# Mutating a nanobody against a Bacillus carrier domain

A serine in an Asp-Ser-Leu motif, the usual attachment point for a carrier domain's phosphopantetheine arm, marks this site on a Bacillus carrier domain-containing protein. Beside it lie hydrophobic helices and loops, bordered by acidic residues.

Target: MLDTNNQFIEEKITQIVREVLETNDEINKQLELSELGMDSLASINLIVELEDAFDIVFNDNELLFENFSTIENIIKQIEKLQKNKINN

Starting nanobody: QVQLQESGGGLVQPGGSLRLSCAASGSISRINIMGWYRQTPGNQRELVATILNNIFIDYADSLKGRFTISRENAENTVYLQMNSLKPEDTAIYYCKYTMAIGRRGLEDYWGQGTQVTVSS

Structure prediction before any mutation:
């Protein structure tokens, strides 16, 4: 089910973000992650963990600030890339 | 192994500008952070600015607005534009390259440094 897959993806992304930010706190998926201390060093870890967890590769066109600024935006990017992977 | 070649340092009057460059070569990773740190004698290296690929930029708070980091993707070259220079900006400026090695490992490479001197 698309809804069940979305919940799995969201949970997995949320867990990776918590690990990168070293927090157990609930994170609003619309909150700017920079307000929680997401800097360049944390962001490189985030991107690498996402690629590994979802078996994807971000290309230069996909490495945009807005794609990784919130958990909501990360979810959208992962769903898009996984949809393209399945269709191909 | 990554090699870093810094350039652009020198002597400048207060209020002046300099542009530093750092070119990375060797085993370049697809995802990396390049950046600038500076150091005065007897002190630890301090952050100036970093850029992850072309998208995530961090600055030391005190330098934001005067210093601008930018990057040329095709050449793995990072630049630091330093405007409105003050004597307290006098330091050795080091380029740093950080890459992932596996899932959670990071590896850092440092340049040899370039001297910036701001003096009348």
């Amino acid at each position: 089910m698309l809804d069940t897959n979305n919940q799995f993806i969201e949970e997995k992304i949320t867990q990776i973000v918590r690990e990168v930010l070293e927090t157990n706190d609930e994170i609003n998926k619309q909150l700017e992650l920079s307000e929680l201390g997401m800097d360049s060093l944390a962001s490189i870890n985030l991107i690498v963990e996402l690629e590994d967890a979802f078996d994807i590769v971000f290309n230069d066109n996909e490495l945009l600030f807005e794609n990784f600024s919130t958990i909501e935006n990360i979810i959208k990017q992962i769903e898009k890339l996984q949809k393209n992977k399945i269709n191909n | 192994q990554v090699q870093l070649q810094e350039s652009g340092g020198g002597l400048v009057q207060p209020g002046g500008s300099l542009r530093l460059s750092c070119a990375a070569s060797g085993s370049i990773s697809r995802i990396n952070i390049m950046g600038w740190y500076r150091q005065t004698p007897g002190n630890q290296r301090e952050l100036v600015a970093t850029i992850l690929n072309n998208i995530f930029i961090d600055y030391a708070d005190s330098l934001k607005g005067r210093f601008t980091i930018s990057r040329e993707n095709a050449e793995n070259t990072v630049y630091l534009q330093m405007n409105s220079l003050k004597p307290e900006d006098t330091a050795i400026y080091y380029c740093k390259y950080t890459m992932a090695i596996g899932r959670r490992g990071l590896e850092d490479y440092w340049g040899q440094g370039t001297q910036v001197t701001v003096s009348s």

Every structure and outcome here is a model's prediction, untested by experiment. Numbering is sequential along each chain, not an antibody scheme. Mutations are always in the binder, and each variant is compared with its parent, the best design so far.

## A100W

Q: Ala100, in CDR3, only grazes target Ile44 and Val48. Is A100W predicted to bind more strongly than the parent?

A: No, more weakly. Trp100 packs against target Val48, but binder Arg103 loses its salt bridge to Glu49. The large ring may displace the loop.

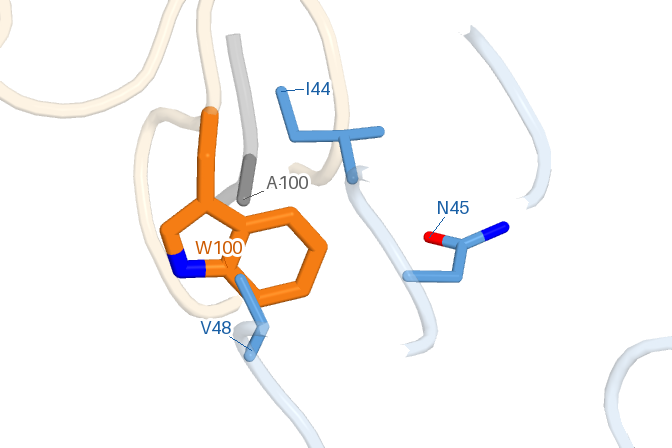
A100W near target Ile44, Asn45 and Val48, with the old side chain gray, the new one orange and target residues blue. Dashes in these pictures mark polar contacts in a single prediction; the discussion ignores those that don't recur across predictions.

## L52T

Q: Leu52, in CDR2, rests on target Ser43 and Ile44. After L52T, how well is the binder expected to bind?

A: Probably better than before. Thr52 keeps both contacts and hydrogen-bonds to Ser43, while binder Asn54 gains a backbone hydrogen bond with Phe65. These gains seem to outweigh lost hydrogen bonds to target Ser40. L52T becomes the parent.

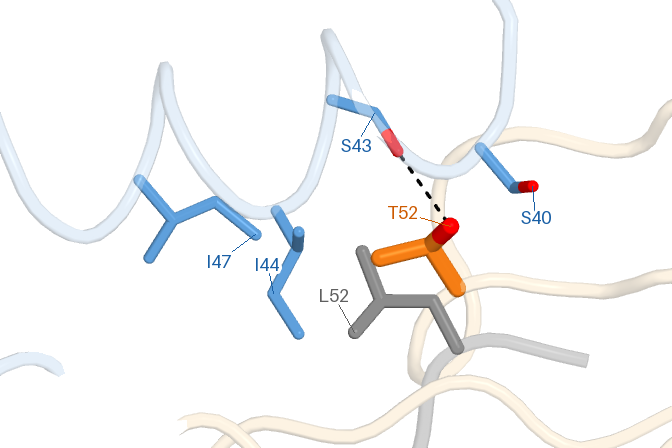
L52T beside target Ser40, Ser43, Ile44 and Ile47.

## F56M

Q: Phe56, in CDR2, now touches target Leu33, Met38, Ser43, Leu46 and Phe68. Is F56M predicted to be better, worse or tied?

A: Tied, so the parent stays. Met56 lies against target Ser34, Met38, Asp39 and Ser43. A flexible hydrophobic chain can apparently stand in for the ring.

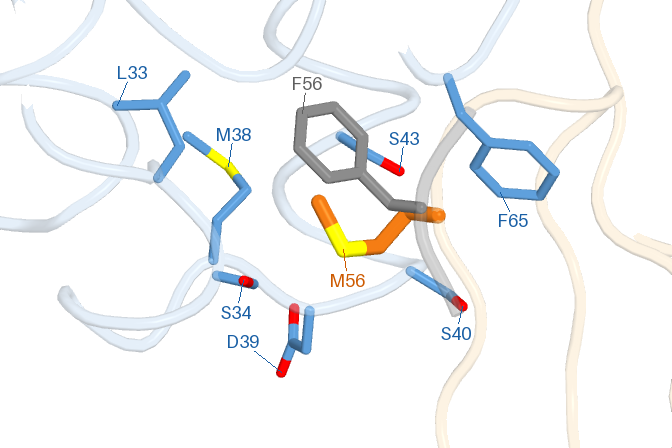
F56M among target Leu33, Ser34, Met38, Asp39 and Ser43.

## N53I

Q: Asn53, in CDR2, leans on target Leu63. Should we expect N53I to bind less or more avidly than the parent?

A: Far less avidly. Ile53 still touches Leu63, but binder Asn54 loses its backbone bond to Phe65 and binder Ile55 leaves Ile47. Asparagine adopts turn conformations that branched isoleucine resists, so loop shape may be the cause.

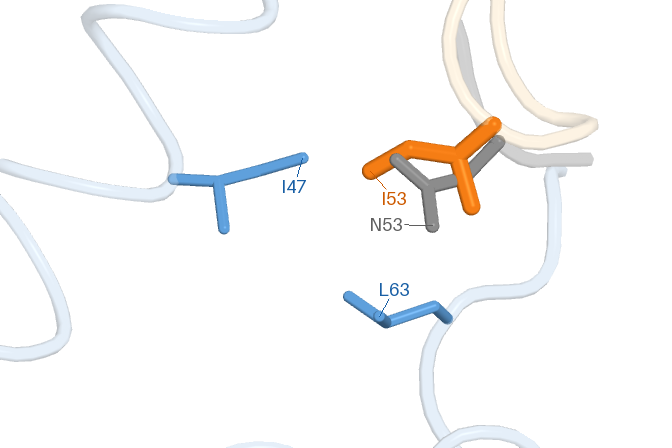
N53I near target Ile47 and Leu63.

## N54W

Q: Asn54, in CDR2, forms a backbone-to-backbone hydrogen bond with target Phe65. Is N54W a stronger predicted binder than the parent?

A: No, weaker. Trp54 spreads over target Ser43, Ile44, Ile47, Leu63 and Leu64, but the backbone bond disappears and binder Thr52 loses Ser43 and Ile44. The ring seems to take space its neighbor was using.

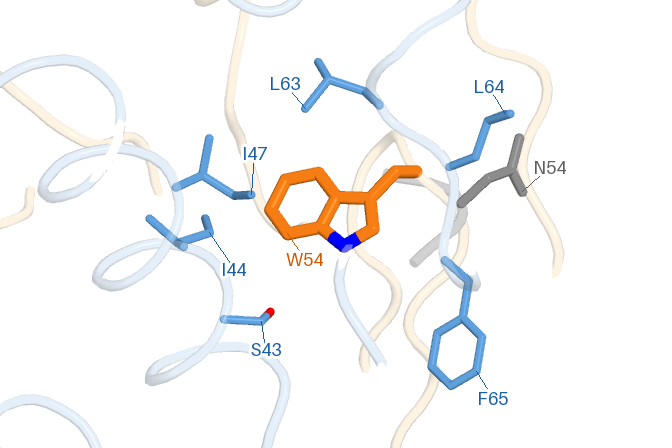
N54W with target Ser43, Ile44, Ile47, Leu63, Leu64 and Phe65.

## R30W

Q: Arg30, in CDR1, forms a salt bridge with target Glu51, packs against Val57 and hydrogen-bonds to the Phe58 backbone. How does predicted binding fare after R30W?

A: Much less well than before. Trp30 touches only target Asp60. An uncharged ring probably cannot replace a long cation that serves both a carboxylate and a backbone carbonyl.

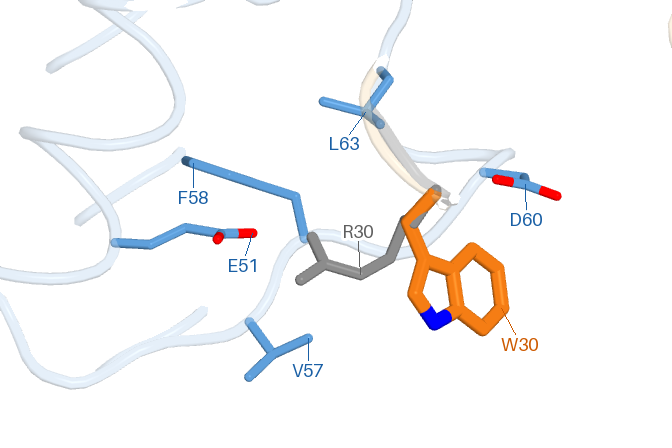
R30W near target Glu51, Val57, Phe58 and Asp60.

## R30L/N54D/I55F

Q: Binder Arg30 holds target Glu51, Val57 and Phe58; Asn54 bonds to Phe65; and Ile55, in CDR2, covers Ile47, Leu63, Leu64 and Phe68. Which tag fits the prediction for R30L/N54D/I55F: better, worse or tie?

A: Worse, by far. No reliable binding pose emerges. Losing the salt bridge, adding negative charge near an acidic target and crowding the hydrophobic patch could each contribute, but their effects cannot be separated.

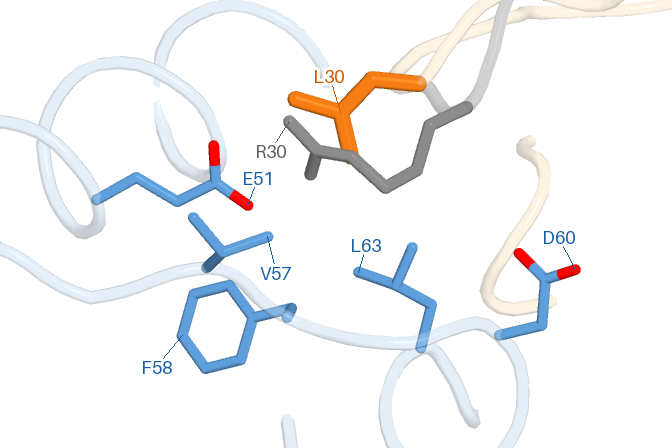
R30L, with the variant laid onto the parent's pose, near target Glu51, Val57 and Phe58.

## I31F

Q: Ile31, in CDR1, sits against target Ile44 and Ile47. Is I31F predicted to bind less or more avidly?

A: Much less avidly. The model cannot place this variant with confidence, so there are no contacts to interpret. A rigid ring may be too bulky against this helix.

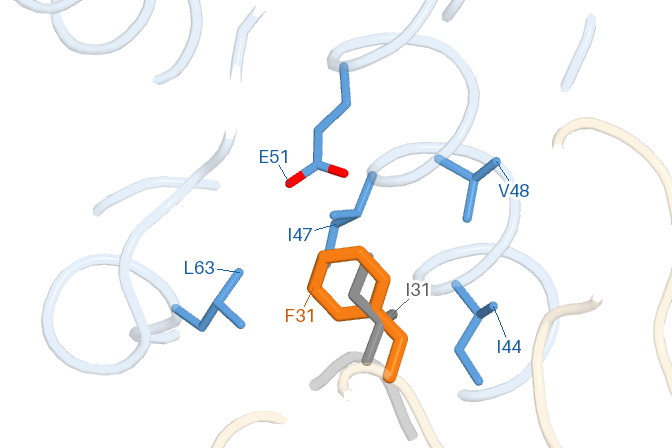
I31F near target Ile44, Ile47, Val48 and Leu63.

## R30S/N53D/I55A

Q: Binder Arg30 pairs with target Glu51, Asn53 touches Leu63, and Ile55 covers the patch around Leu64. Does R30S/N53D/I55A give stronger predicted binding?

A: No, far weaker, with no dependable pose. The variant removes a positive charge, adds a negative one and strips away hydrophobic surface. All are plausible costs, though none can be singled out.

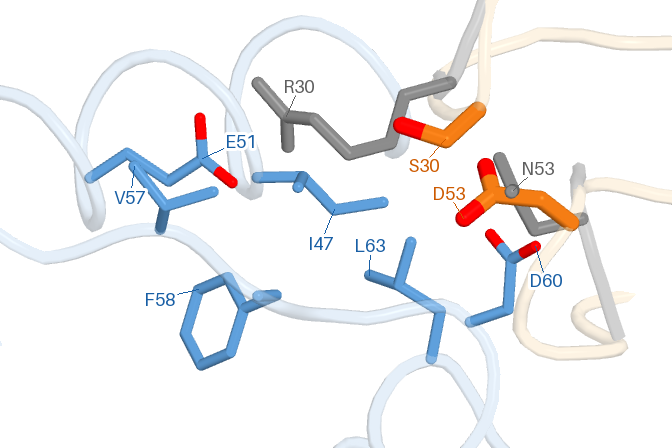
R30S and N53D, with the variant laid onto the parent's pose, near target Ile47, Glu51, Phe58 and Leu63.

## N32S

Q: Asn32, in CDR1, just brushes target Ile44. After N32S, how well is the binder expected to bind?

A: Probably about as well as before, and the mutation is not kept. Ser32 is equally peripheral. Binder Asp58 gains hydrogen bonds to target Ser40 while binder Phe56 loses Leu46, with no evident net benefit.

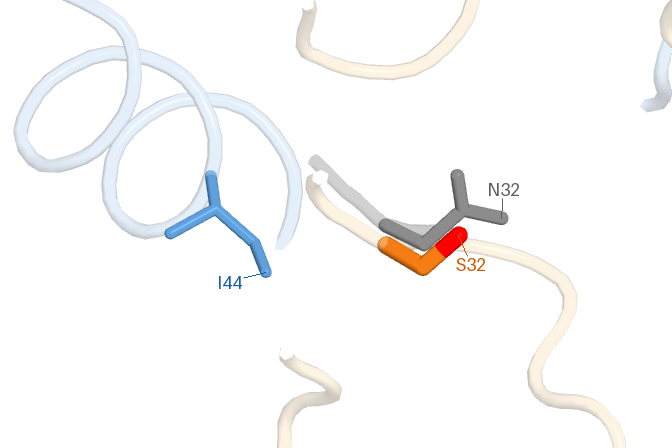
N32S beside target Ile44.

## I31L/T52L/F56M

Q: Binder Ile31 touches target Ile44 and Ile47, Thr52 hydrogen-bonds to Ser43, and Phe56 lies among Met38, Leu46 and Phe68. Is the prediction for I31L/T52L/F56M better, worse or a tie?

A: Better, making this the new parent. Leu31 additionally reaches target Leu63. The restored Leu52 packs against Ser40, Ser43 and Ile44, and Met56 against Met38 and Asp39. Binder Asp58 regains its hydrogen bonds to Ser40. Improved fit may offset the lost threonine bond, but this comparison cannot credit any one mutation.

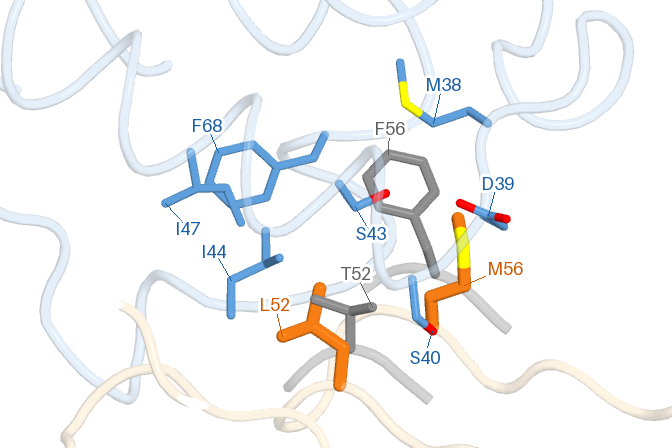
F56M and T52L with target Met38, Asp39, Ser40, Ser43 and Ile44.

## I55V

Q: Ile55 now contacts target Leu63, Leu64 and Phe68. Would you expect I55V to bind less or more avidly?

A: More avidly, in the model. Val55 keeps those contacts and adds Ile47. New backbone hydrogen bonds link binder Asn54 to Leu63 and binder Met56 to Ser40, suggesting that the shorter side chain lets CDR2 settle closer. I55V is carried forward.

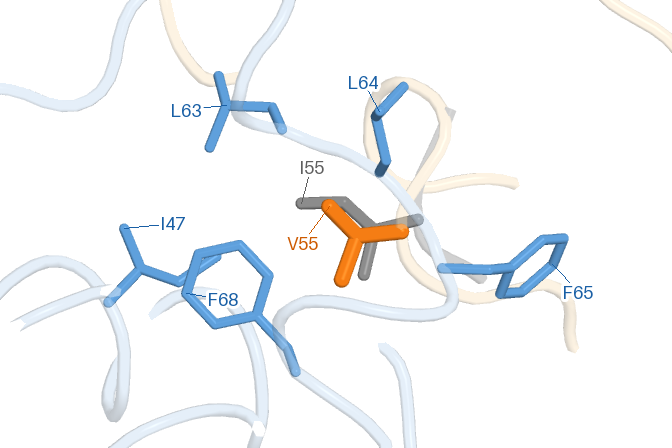
I55V among target Ile47, Leu63, Leu64, Phe65 and Phe68.

## D58Y

Q: Asp58, in CDR2, packs against target Asp39 and Ser40 and hydrogen-bonds to both the side chain and backbone of Ser40. Is D58Y predicted to be stronger than the parent?

A: No, weaker. Tyr58 keeps only the Asp39 contact. Binder Thr50 picks up a bond to Ser40, but the backbone bonds just gained with I55V vanish. Tyrosine probably cannot mimic a compact carboxylate at the start of this helix.

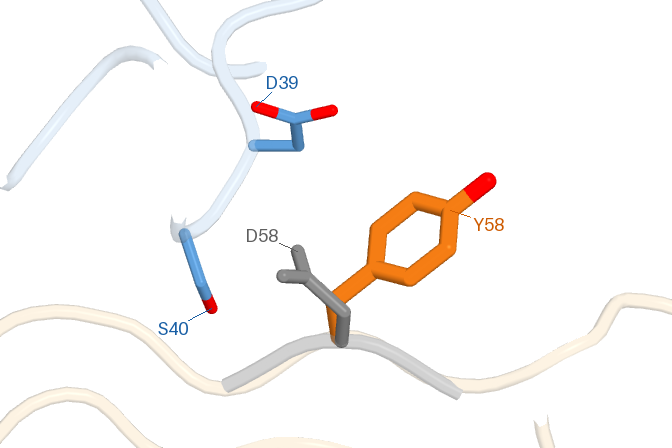
D58Y beside target Asp39 and Ser40.

## L31I

Q: Leu31 spans target Ile44, Ile47 and Leu63. After L31I, how well should the binder bind according to the model?

A: Probably less well than before. Ile31 retains the two isoleucines but misses Leu63. This reversal isolates a benefit of leucine in the current parent, plausibly because branching farther from the backbone gives it the reach.

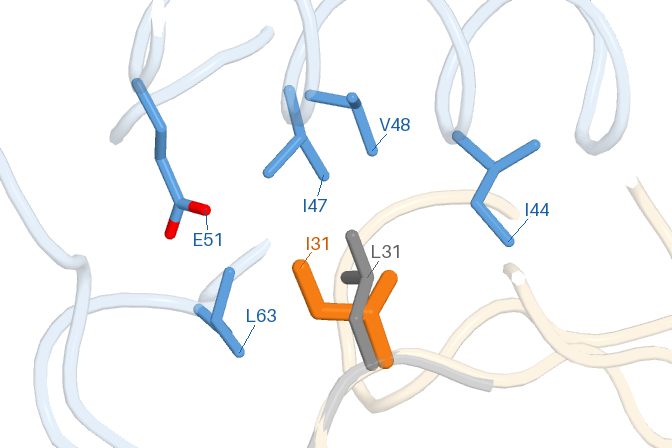
L31I near target Ile44, Ile47 and Leu63.

## I33L

Q: Binder Ile33, in CDR1, packs against target Ser40 and Ile44. How would you tag the predicted effect of I33L: better, worse or tie?

A: Much worse. The leucine keeps both contacts and adds target Leu41, yet binder Asn54 loses its backbone bonds to Leu63 and Phe65 and its contact with Leu64. The local contacts do not explain the drop; the altered shape may shift CDR2.

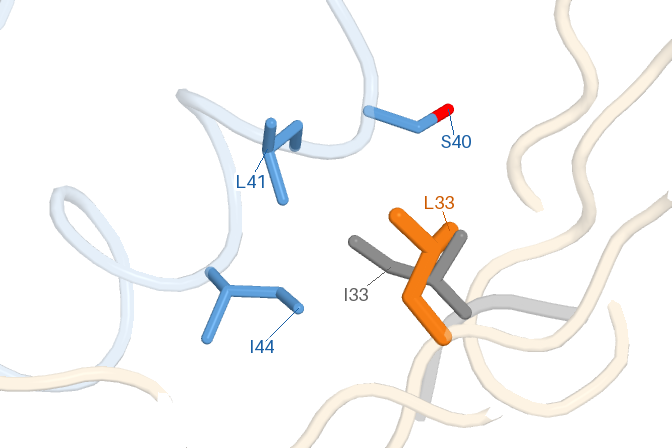
I33L with target Ser40, Leu41 and Ile44.

## D58T

Q: Asp58 rests on target Asp39 and holds Ser40 by side chain and backbone. Is D58T expected to bind less or more avidly?

A: Far less avidly. Thr58 hydrogen-bonds to the Ser40 side chain, as does binder Thr50, but the bond to its backbone is gone, along with that between binder Asn54 and Leu63. As with tyrosine, a hydroxyl seems a poor substitute for the carboxylate.

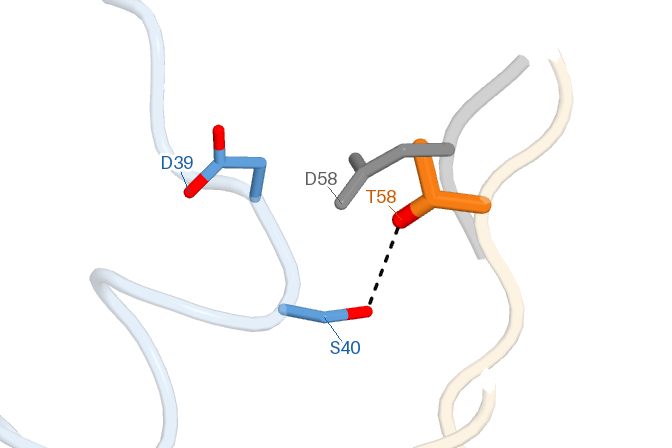
D58T beside target Asp39 and Ser40.

## The best design and what the target wants

The best design is the I55V variant, which differs from the start by I31L/I55V/F56M. It is predicted to bind far better than the starting nanobody, with a confidently modelled interface.

Final nanobody: QVQLQESGGGLVQPGGSLRLSCAASGSISRLNIMGWYRQTPGNQRELVATILNNVMIDYADSLKGRFTISRENAENTVYLQMNSLKPEDTAIYYCKYTMAIGRRGLEDYWGQGTQVTVSS

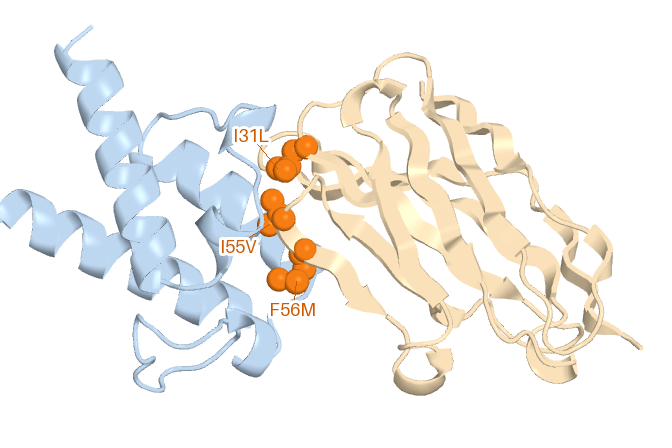
The final complex, with the target pale blue, the binder pale orange and side chains that differ from the start as orange spheres.

The predictions favor a closely fitted aliphatic center between polar anchors. On one side, binder Arg30 pairs with target Glu51 and the Phe58 backbone. On the other, binder Asp58 grips the side chain and backbone of target Ser40.

Between them, the surface formed by target Ile44, Ile47, Leu63, Leu64 and Phe68 prefers particular shapes: leucine at binder position 31, isoleucine at 33 and valine at 55. Binder Asn53 and Asn54 are best retained, probably to keep CDR2 bonded to the backbone of target Leu63 and Phe65. There is more latitude at binder positions 52 (threonine or leucine, depending on context), 56 (phenylalanine or methionine) and 32 (asparagine or serine).

The predictions argue against replacing either anchor, placing isoleucine at binder position 53, or introducing aromatic bulk at 31, 54 or 100. Extra hydrophobic contact does not appear to pay when it costs the surrounding hydrogen bonds or salt bridges.